# An antibody Fv against a Streptomyces SseB N-terminal domain-containing protein

Target, the SseB protein N-terminal domain-containing protein from Streptomyces (possibly one domain of it): MPLTEEIADMYAYEGDPAALIGEFRRTSVLVPVSDDALMTAEWGGIRWLYAFTDEDALNRFALTRGSAPETRWQYVSALGARLLDVVVPAVQGPAGVALDAGSEQGMLFPPAPGIVPDSVAVRTDDGDQAPPDPAAATRPGGERI

Starting Fv, numbered sequentially along its heavy (H:) and light (L:) chains: VH: QVQLLESGAELARPGASVKLSCKASGYRFTNSWMQWVRQRPGQGLEWIGAIAPNNGETRYSQKFKGKATLTADTSSSTASMQLSSLASEDSAVYYCAREFVSIDYWGQGTSVTVSS VL: DIQMTQSPSSLSASLGGKVTITCKANQDIYNELAWYQHKPGKGPRLLIYYAKYLHSGISSRFSGSGSGRDYSFSISNLEPEDAATYYCLQVLSKPLTFGGGTKLEIK

Co-folded model of the target and the binder:
């Protein structure tokens, strides 16, 4: 099942988190970059790497950040698995991926066991599992790392 | 702009050790893996290993375990590789390379010559 | 370990022409493959990542394609500065492994 359908199922309370993670890992996503740095937001003590399912999702996010409609953000393509297994472990501090931020169907992949490598996973209490709102990370240009 | 500046050429005797350095600038050193690659004379490129400077995590080609030791100094933005028990087959040009999302920027290479 | 078989090992071509280089993996690598240009005395230069995307600042004369085990790299409208050795690199699993290289001469 495609990643967008797995996400939609989560929003419909019919989702399978393991299938969602697996499908994200097999999906090529767009990763915005600026001056050889990733675009991120810090939220809840976690560094969130932005990723987008397609150019429309990226462009909608850019509009929420105040970009002109004709502006084209730079990006690179990568598998979700590359972000979780390679990029996240290299980033200082706890890090995760925020997919399709600023949309109605965004998804967070936090630095938890089963999502990122155990060497960089952060364990949290149930009360600390409240999902951050990806749209709250709407600061202009994001933080660079 | 990303730059990786490698240390100067090394001439060593068999059995010695050398330490090569790679100074990074133009990006946040603690947010990328640093790769190490060599090229022996007349040969292709060969992966040695990688280090994540943020936490010191390393990965090695099995061929280079015990031969190469990777370290990183975040205060100087410098990755280093020590080559131990040098032999003539260790004579090569050694490169460092940054892995951002891909392995995209490379140093100029350090020549190591092991003289018998 | 993943083995990369790169062909040809050398080739010679005329200015303005087109060349194609191939890499074949001994298992599926899911487009986790990059192409590099290497000139003597310099570090390698990334041209193509994820099998098909141009790295920033790289001419569209360079292109990549393929899937599964079979990958191709092409240079169109050859220029004198394209004389170099070209390598593929698989980045799916450690150890990372290069193809054997292709030395391109411009005559």
């Amino acid at each position: 099942m495609p990643l967008t359908e797995e996400i939609a199922d989560m929003y419909a309370y019919e989702g399978d988190p393991a299938a969602l993670i697996g499908e994200f890992r097999r999906t090529s996503v767009l990763v915005p970059v600026s001056d050889d740095a990733l675009m991120t937001a810090e939220w809840g003590g976690i560094r969130w790497l932005y990723a987008f399912t397609d150019e429309d999702a990226l462009n909608r996010f850019a509009l929420t950040r105040g970009s002109a409609p004709e502006t084209r953000w730079q990006y690179v393509s990568a598998l979700g698995a590359r972000l979780l297994d390679v990029v996240v472990p290299a980033v200082q501090g706890p890090a995760g991926v925020a997919l399709d931020a600023g949309s109605e169907q965004g998804m967070l992949f936090p630095p938890a066991p089963g999502i990122v490598p155990d060497s960089v996973a952060v364990r949290t209490d149930d009360g600390d599992q409240a999902p951050p709102d990806p749209a709250a990370a709407t600061r202009p240009g994001g933080e660079r790392i | 702009q990303v730059q990786l500046l490698e240390s100067g050429a090394e001439l060593a005797r068999p059995g010695a050790s050398v330490k090569l350095s790679c100074k990074a600038s133009g990006y946040r050193f603690t947010n990328s893996w640093m790769q190490w690659v060599r090229q022996r004379p007349g040969q292709g490129l060969e992966w040695i290993g990688a280090i994540a400077p943020n936490n010191g995590e390393t990965r090695y080609s099995q061929k280079f375990k015990g031969k190469a030791t990777l370290t990183a100094d975040t205060s100087s933005s410098t990755a280093s590789m020590q080559l131990s028990s040098l032999a003539s087959e260790d004579s090569a040009v050694y490169y460092c390379a940054r892995e951002f999302v891909s392995i995209d920027y490379w140093g100029q290479g350090t020549s190591v010559t092991v003289s018998s | 370990d993943i083995q990369m078989t790169q062909s040809p090992s050398s080739l010679s071509a005329s200015l303005g022409g087109k060349v194609t280089i191939t890499c074949k993996a001994n298992q599926d690598i899911y487009n986790e493959l990059a192409w590099y240009q290497h000139k003597p005395g310099k570090g390698p230069r990334l041209l193509i990542y994820y099998a098909k995307y141009l790295h920033s600042g790289i001419s569209s004369r360079f292109s990549g394609s393929g899937s599964g085990r079979d990958y191709s790299f092409s240079i169109s409208n050859l220029e004198p500065e394209d004389a170099a050795t070209y390598y593929c690199l698989q980045v799916l699993s450690k150890p990372l492994t290069f193809g054997g290289g292709t030395k391109l001469e411009i005559k």

All structures and binding effects described here are computed predictions, and none has been measured.

## The CDR-H3 edge and the light-chain face

The first step, H:Y105K, is expected to give a weaker binder than the starting design, which remains the baseline. H:Tyr105 in CDR-H3 only grazes target Asp36. A lysine might seem a natural partner for that acid, yet the variant cannot be placed on the target with confidence. So faint an original contact does little to explain the loss.

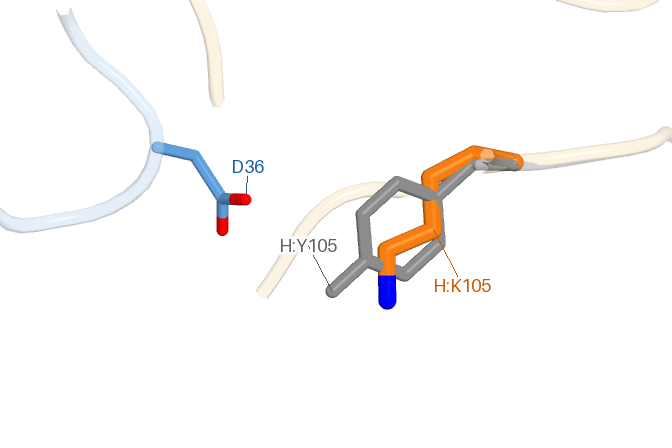
H:Y105K beside target Asp36, with the old side chain gray, the new one orange and target residues blue, as in all the close-ups. These views use one predicted model apiece and draw its polar contacts as dashes; the text goes by what most predictions agree on, which may be fewer bonds.

With L:Y49F, a much weaker binder is expected. The framework residue L:Tyr49 lies against Val76 and Ser77 on a target strand and hydrogen-bonds to the Ser77 backbone. Phenylalanine keeps the ring but lacks the hydroxyl, and the predicted complex becomes uncertain. That polar group probably helps fix the ring in place, and the tyrosine stays.

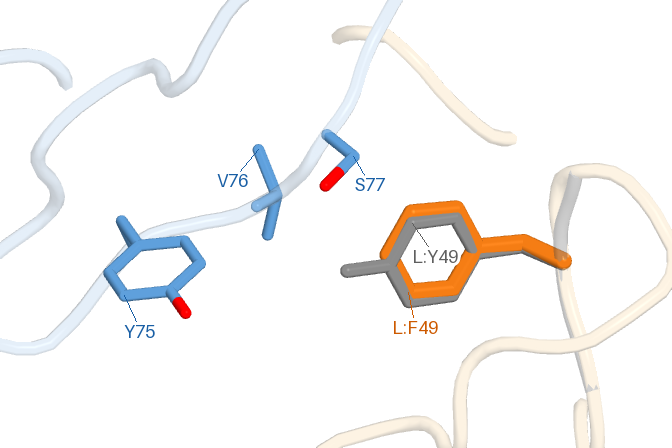
L:Y49F laid onto the baseline pose, with target Tyr75, Val76 and Ser77.

Next comes L:E32W, which is expected to be a much weaker binder. In CDR-L1, L:Glu32 rests on target Leu79 and forms a salt bridge with Arg82 on a target helix. Tryptophan removes the charge and adds considerable bulk, either of which could explain why no reliable binding arrangement emerges. The glutamate is retained.

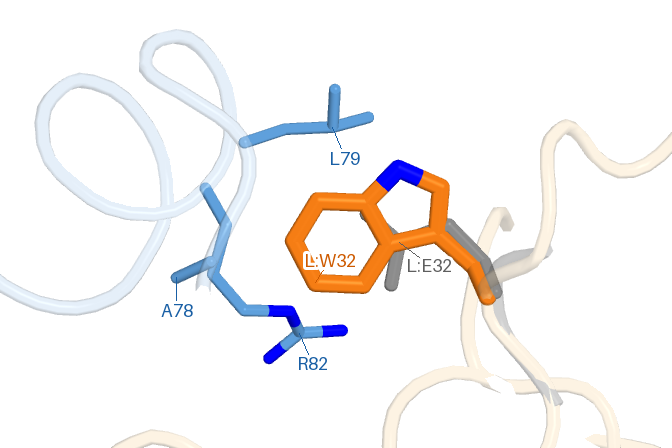
L:E32W laid onto the baseline pose, with target Ala78, Leu79 and Arg82.

## CDR-H1 and target Gln92

The replacement H:T30I is expected to make a much weaker binder. H:Thr30 sits against Gln92 in a target loop, forming a backbone-to-backbone hydrogen bond and further hydrogen bonding to that residue. Isoleucine is branched like threonine but has no hydroxyl, and the variant's position on the target is left in doubt.

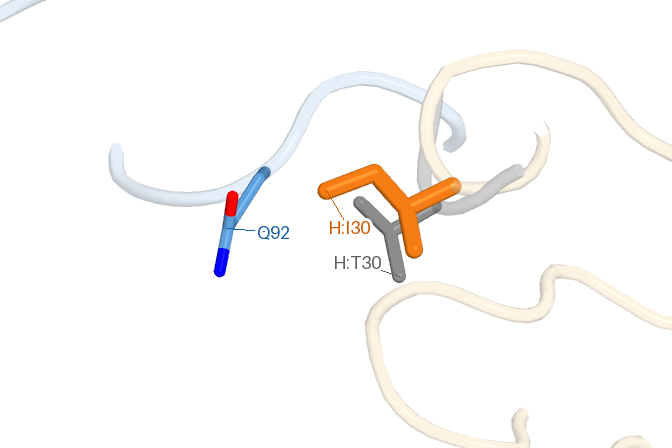
H:T30I beside target Gln92.

At the same position, H:T30F is also expected to be a much weaker binder. Again the model finds no trustworthy fit. The aliphatic and aromatic replacements are both larger and less polar than threonine, suggesting that target Gln92 suits a small hydrogen-bonding partner. Neither is carried forward.

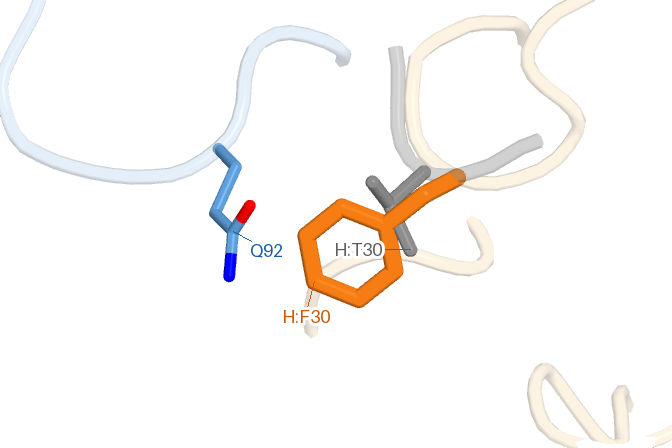
H:T30F beside target Gln92.

## The CDR-H3 core

H:F100L is expected to be a much stronger binder, and it becomes the baseline. H:Phe100 contacts target Val33, Asp36, Ala37 and Leu38, whereas the smaller leucine touches only Ala37 and Leu38. Around it, H:Tyr105 gains a hydrogen bond to target Asp36 and H:Val101 settles against target Arg82. Farther away, H:Asn54 trades a hydrogen bond to the target Val91 backbone for one to Ala90, while some packing by H:Asn31 and H:Asn54 is lost. Leucine plausibly lets CDR-H3 seat more comfortably, a reminder that touching more residues need not mean fitting better.

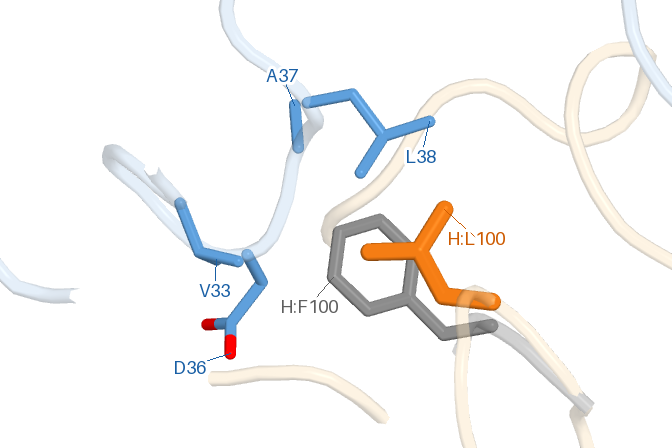
H:F100L with target Val33, Asp36, Ala37 and Leu38.

The combination H:S32Q+H:V101T+L:Y50F is expected to be a weaker binder and is set aside. H:Gln32 brushes target Asp36 as well as the Ala90 that serine already grazed. H:Thr101 keeps valine's contact with target Val76 and its backbone hydrogen bond to Arg82, but exchanges packing against Arg82 for Leu38. L:Phe50 covers target Ser28 and Leu79 just as tyrosine did. Placing threonine's hydroxyl among greasy side chains may carry a cost, though this step cannot single out any replacement.

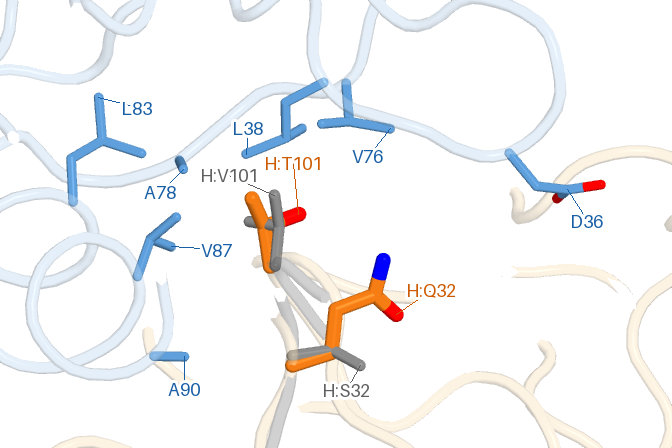
H:V101T and H:S32Q amid target residues including Asp36, Leu38, Val76 and Ala90.

For H:E99Y, the expectation is a much weaker binder. H:Glu99 forms a salt bridge with target Arg82 and lies against Val86 on the same helix. Tyrosine cannot supply the negative charge, and the modelled complex is no longer dependable, so the baseline stands.

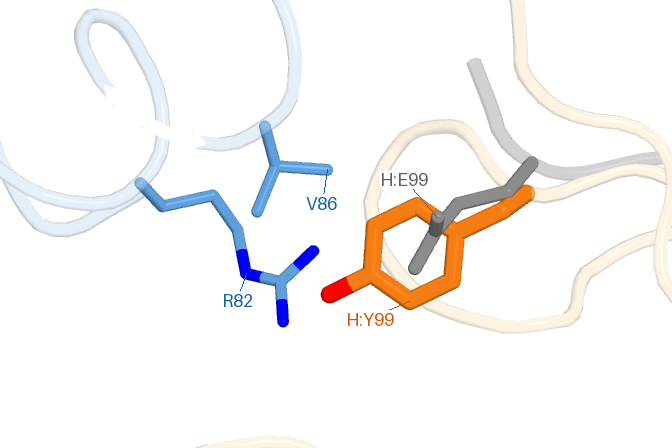
H:E99Y laid onto the baseline pose, with target Arg82 and Val86.

Together, H:L100Y+H:Y105M+L:E32A are expected to yield a much weaker binder. These replacements put a large ring back beside target Ala37 and Leu38, remove the hydroxyl available to target Asp36, and take away the light chain's salt bridge to target Arg82. No convincing placement is found. Any of them could contribute, and none is kept.

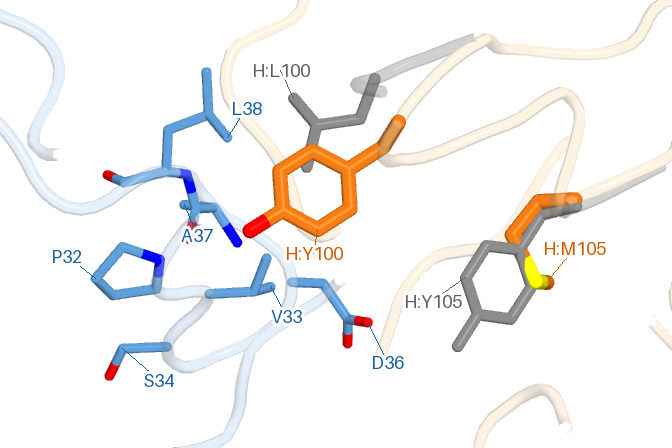
H:L100Y and H:Y105M laid onto the baseline pose, near target residues including Asp36, Ala37 and Leu38.

A much weaker binder is the expected result of H:E99I. Isoleucine could in principle take over glutamate's contact with target Val86, but it offers nothing to the charge on Arg82, and the binding mode is uncertain. Together with the tyrosine result, this suggests that H:Glu99 matters mainly for its salt bridge. It stays in place.

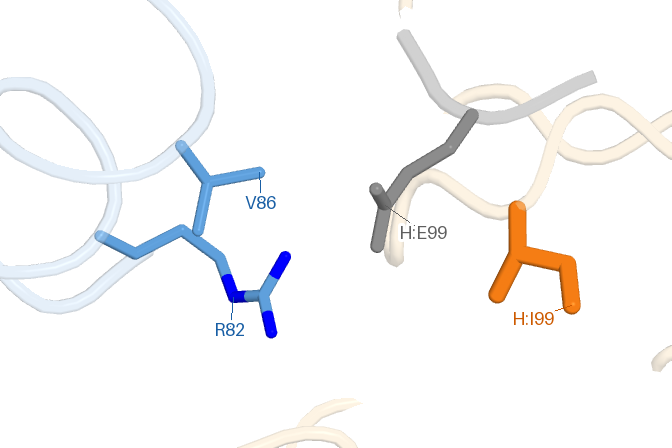
H:E99I laid onto the baseline pose, with target Arg82 and Val86.

H:L100E is expected to be a much weaker binder, leaving the baseline unchanged. Where leucine meets the nonpolar target residues Ala37 and Leu38, glutamate would bring a charge, with the acidic Asp36 close by. The variant has no credible docked structure. The likely costs are shedding water from that charge and repulsion between the acids.

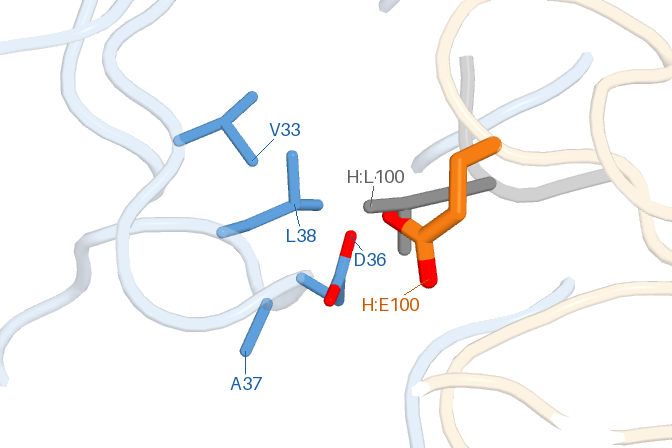
H:L100E laid onto the baseline pose, with target Val33, Asp36, Ala37 and Leu38.

## Where CDR-L3 and CDR-H3 meet the target

With L:V91L the design is expected to be a stronger binder, and this replacement joins the baseline. L:Val91 in CDR-L3 both leans on target Arg82 and hydrogen-bonds to it through its own backbone. Leucine keeps the hydrogen bond but loses the packing, and H:Val101 also stops leaning on Arg82. Meanwhile, L:Tyr50 gains contact with target Ser77. A small adjustment of the light chain may be responsible, but the contacts do not clearly explain the gain.

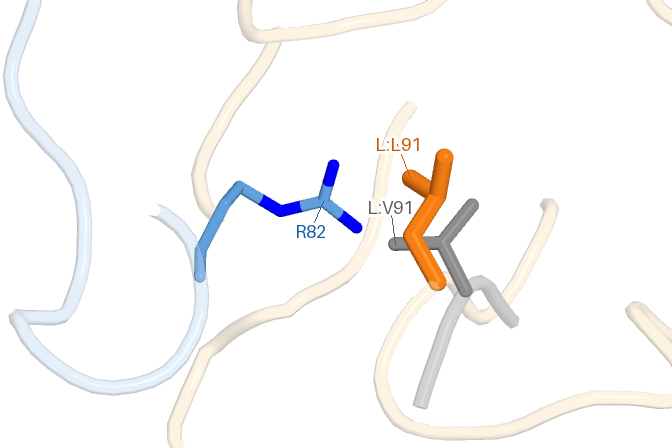
L:V91L beside target Arg82.

The reversal H:L100F is expected to give a much weaker binder, so leucine stays. The ring recovers its contacts with target Val33 and Asp36, and H:Asn54 shifts its hydrogen bond from the target Ala90 backbone back to Val91. Leucine is thus preferred with either valine or leucine at L:91, supporting the inference that the ring is too bulky for the best fit.

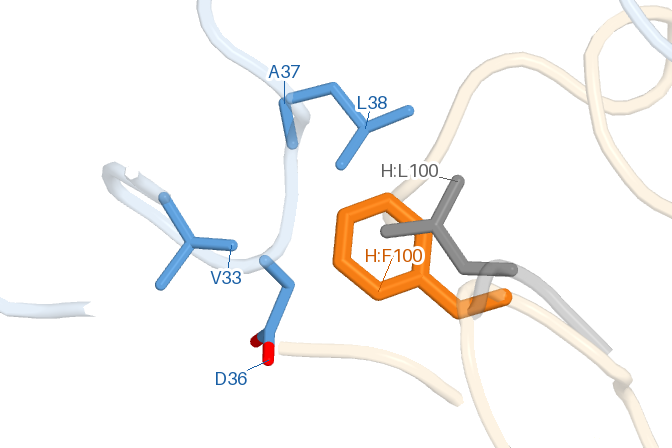
H:L100F with target Val33, Asp36, Ala37 and Leu38.

H:R98L+L:Y50F+L:L91Y is expected to be a much weaker binder and is not adopted. The Fv takes up a different pose. H:Arg98 had hydrogen-bonded to the target Asp36 backbone, while its replacement makes no consistent contact. L:Phe50 leaves target Ser28, Ser77 and Leu79 for Arg25, and L:Tyr91 lies on target Arg26 instead of bonding to Arg82. L:Y50F kept its contacts in the earlier combination, which hints that the other replacements drive the move, without isolating either.

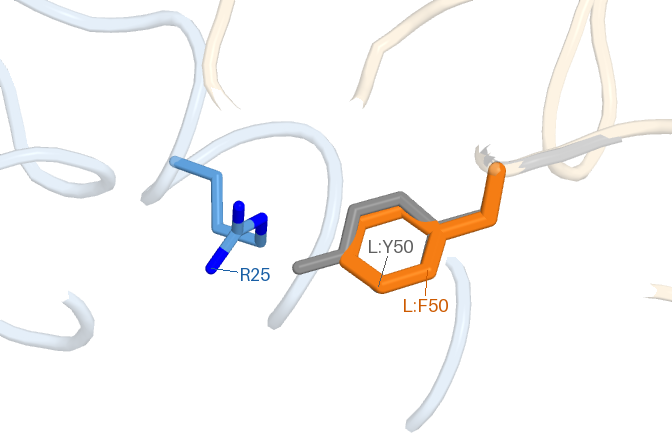
L:Y50F near target Arg25, with the previous binder laid onto the new pose.

## The CDR-H1 and CDR-L1 rims

The step H:N31D+H:S32A+H:S102T is expected to produce a stronger binder, and all three replacements enter the baseline. H:Asn31 hydrogen-bonded to the target Gln92 backbone and touched Ile145. Aspartate preserves that hydrogen bond, lies against target Val91 instead, and adds a salt bridge to target Arg47. H:Ala32 skims target Ala90 as serine did, and H:Thr102 makes faint contact with target Arg82 where serine had no steady partner. The new charge pair is an appealing explanation, but its share is unknown because the replacements arrive together.

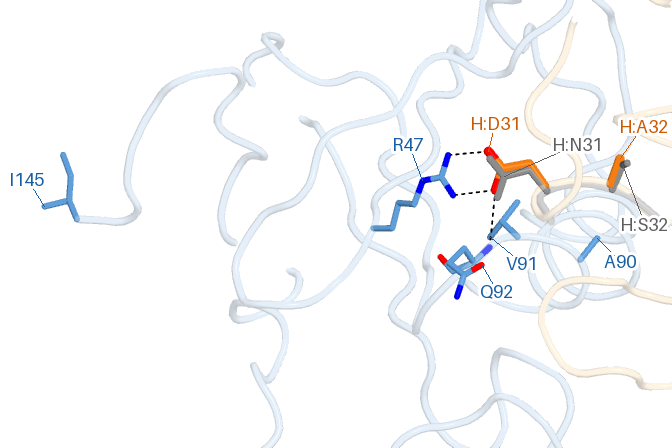
H:N31D and H:S32A with target Arg47, Ala90, Val91, Gln92 and Ile145.

L:Y30L is expected to be about as strong a binder as the baseline, which therefore keeps its tyrosine. L:Tyr30 only brushes target Leu79, while leucine sits more firmly against it. The pairing is chemically reasonable, but this extra hydrophobic contact brings no clear predicted benefit.

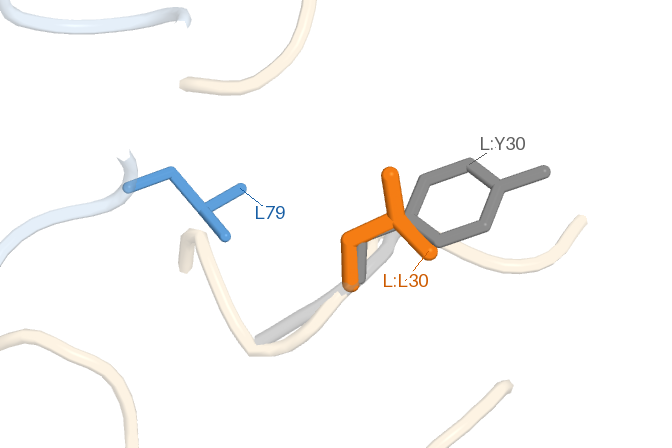
L:Y30L beside target Leu79.

## The resulting complex

The best design carries H:N31D+H:S32A+H:F100L+H:S102T+L:V91L. It is expected to be a much stronger binder than the starting Fv, and its interface is modelled with confidence.

Its sequence: VH: QVQLLESGAELARPGASVKLSCKASGYRFTDAWMQWVRQRPGQGLEWIGAIAPNNGETRYSQKFKGKATLTADTSSSTASMQLSSLASEDSAVYYCARELVTIDYWGQGTSVTVSS VL: DIQMTQSPSSLSASLGGKVTITCKANQDIYNELAWYQHKPGKGPRLLIYYAKYLHSGISSRFSGSGSGRDYSFSISNLEPEDAATYYCLQLLSKPLTFGGGTKLEIK

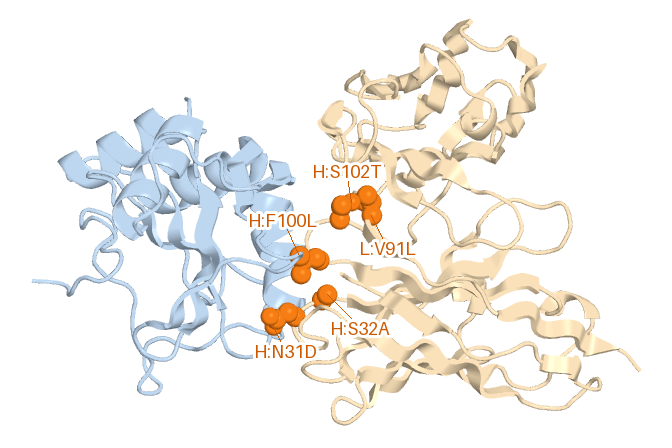
The whole final complex, with the target pale blue, the binder pale orange and side chains that differ from the start as orange spheres.

## What this target wants

The predictions favor surrounding target Arg82 with the acids H:Glu99 and L:Glu32, supported by backbone hydrogen bonds from H:Val101 and L:Leu91. Beside target Ala37 and Leu38, they favor a medium-sized aliphatic side chain, H:Leu100. H:Arg98 and H:Tyr105 supply hydrogen bonds to neighboring target Asp36.

On the strand carrying target Val76 and Ser77, the preferred partner is L:Tyr49 with its hydroxyl intact, flanked by L:Tyr50 and L:Tyr53. At target Gln92, the models favor the small, polar H:Thr30, and the best design pairs H:Asp31 with target Arg47. H:Trp33 and H:Asn54 also contact the target stretch from Val86 to Gln92, though neither is varied.

The predictions argue against replacing the acids around target Arg82 with hydrophobic residues, putting a ring or an acid at H:100, enlarging H:30 into a nonpolar side chain, or removing the L:Tyr49 hydroxyl. Extra contacts alone, or a nearby opposite charge as with H:Y105K, do not guarantee stronger predicted binding.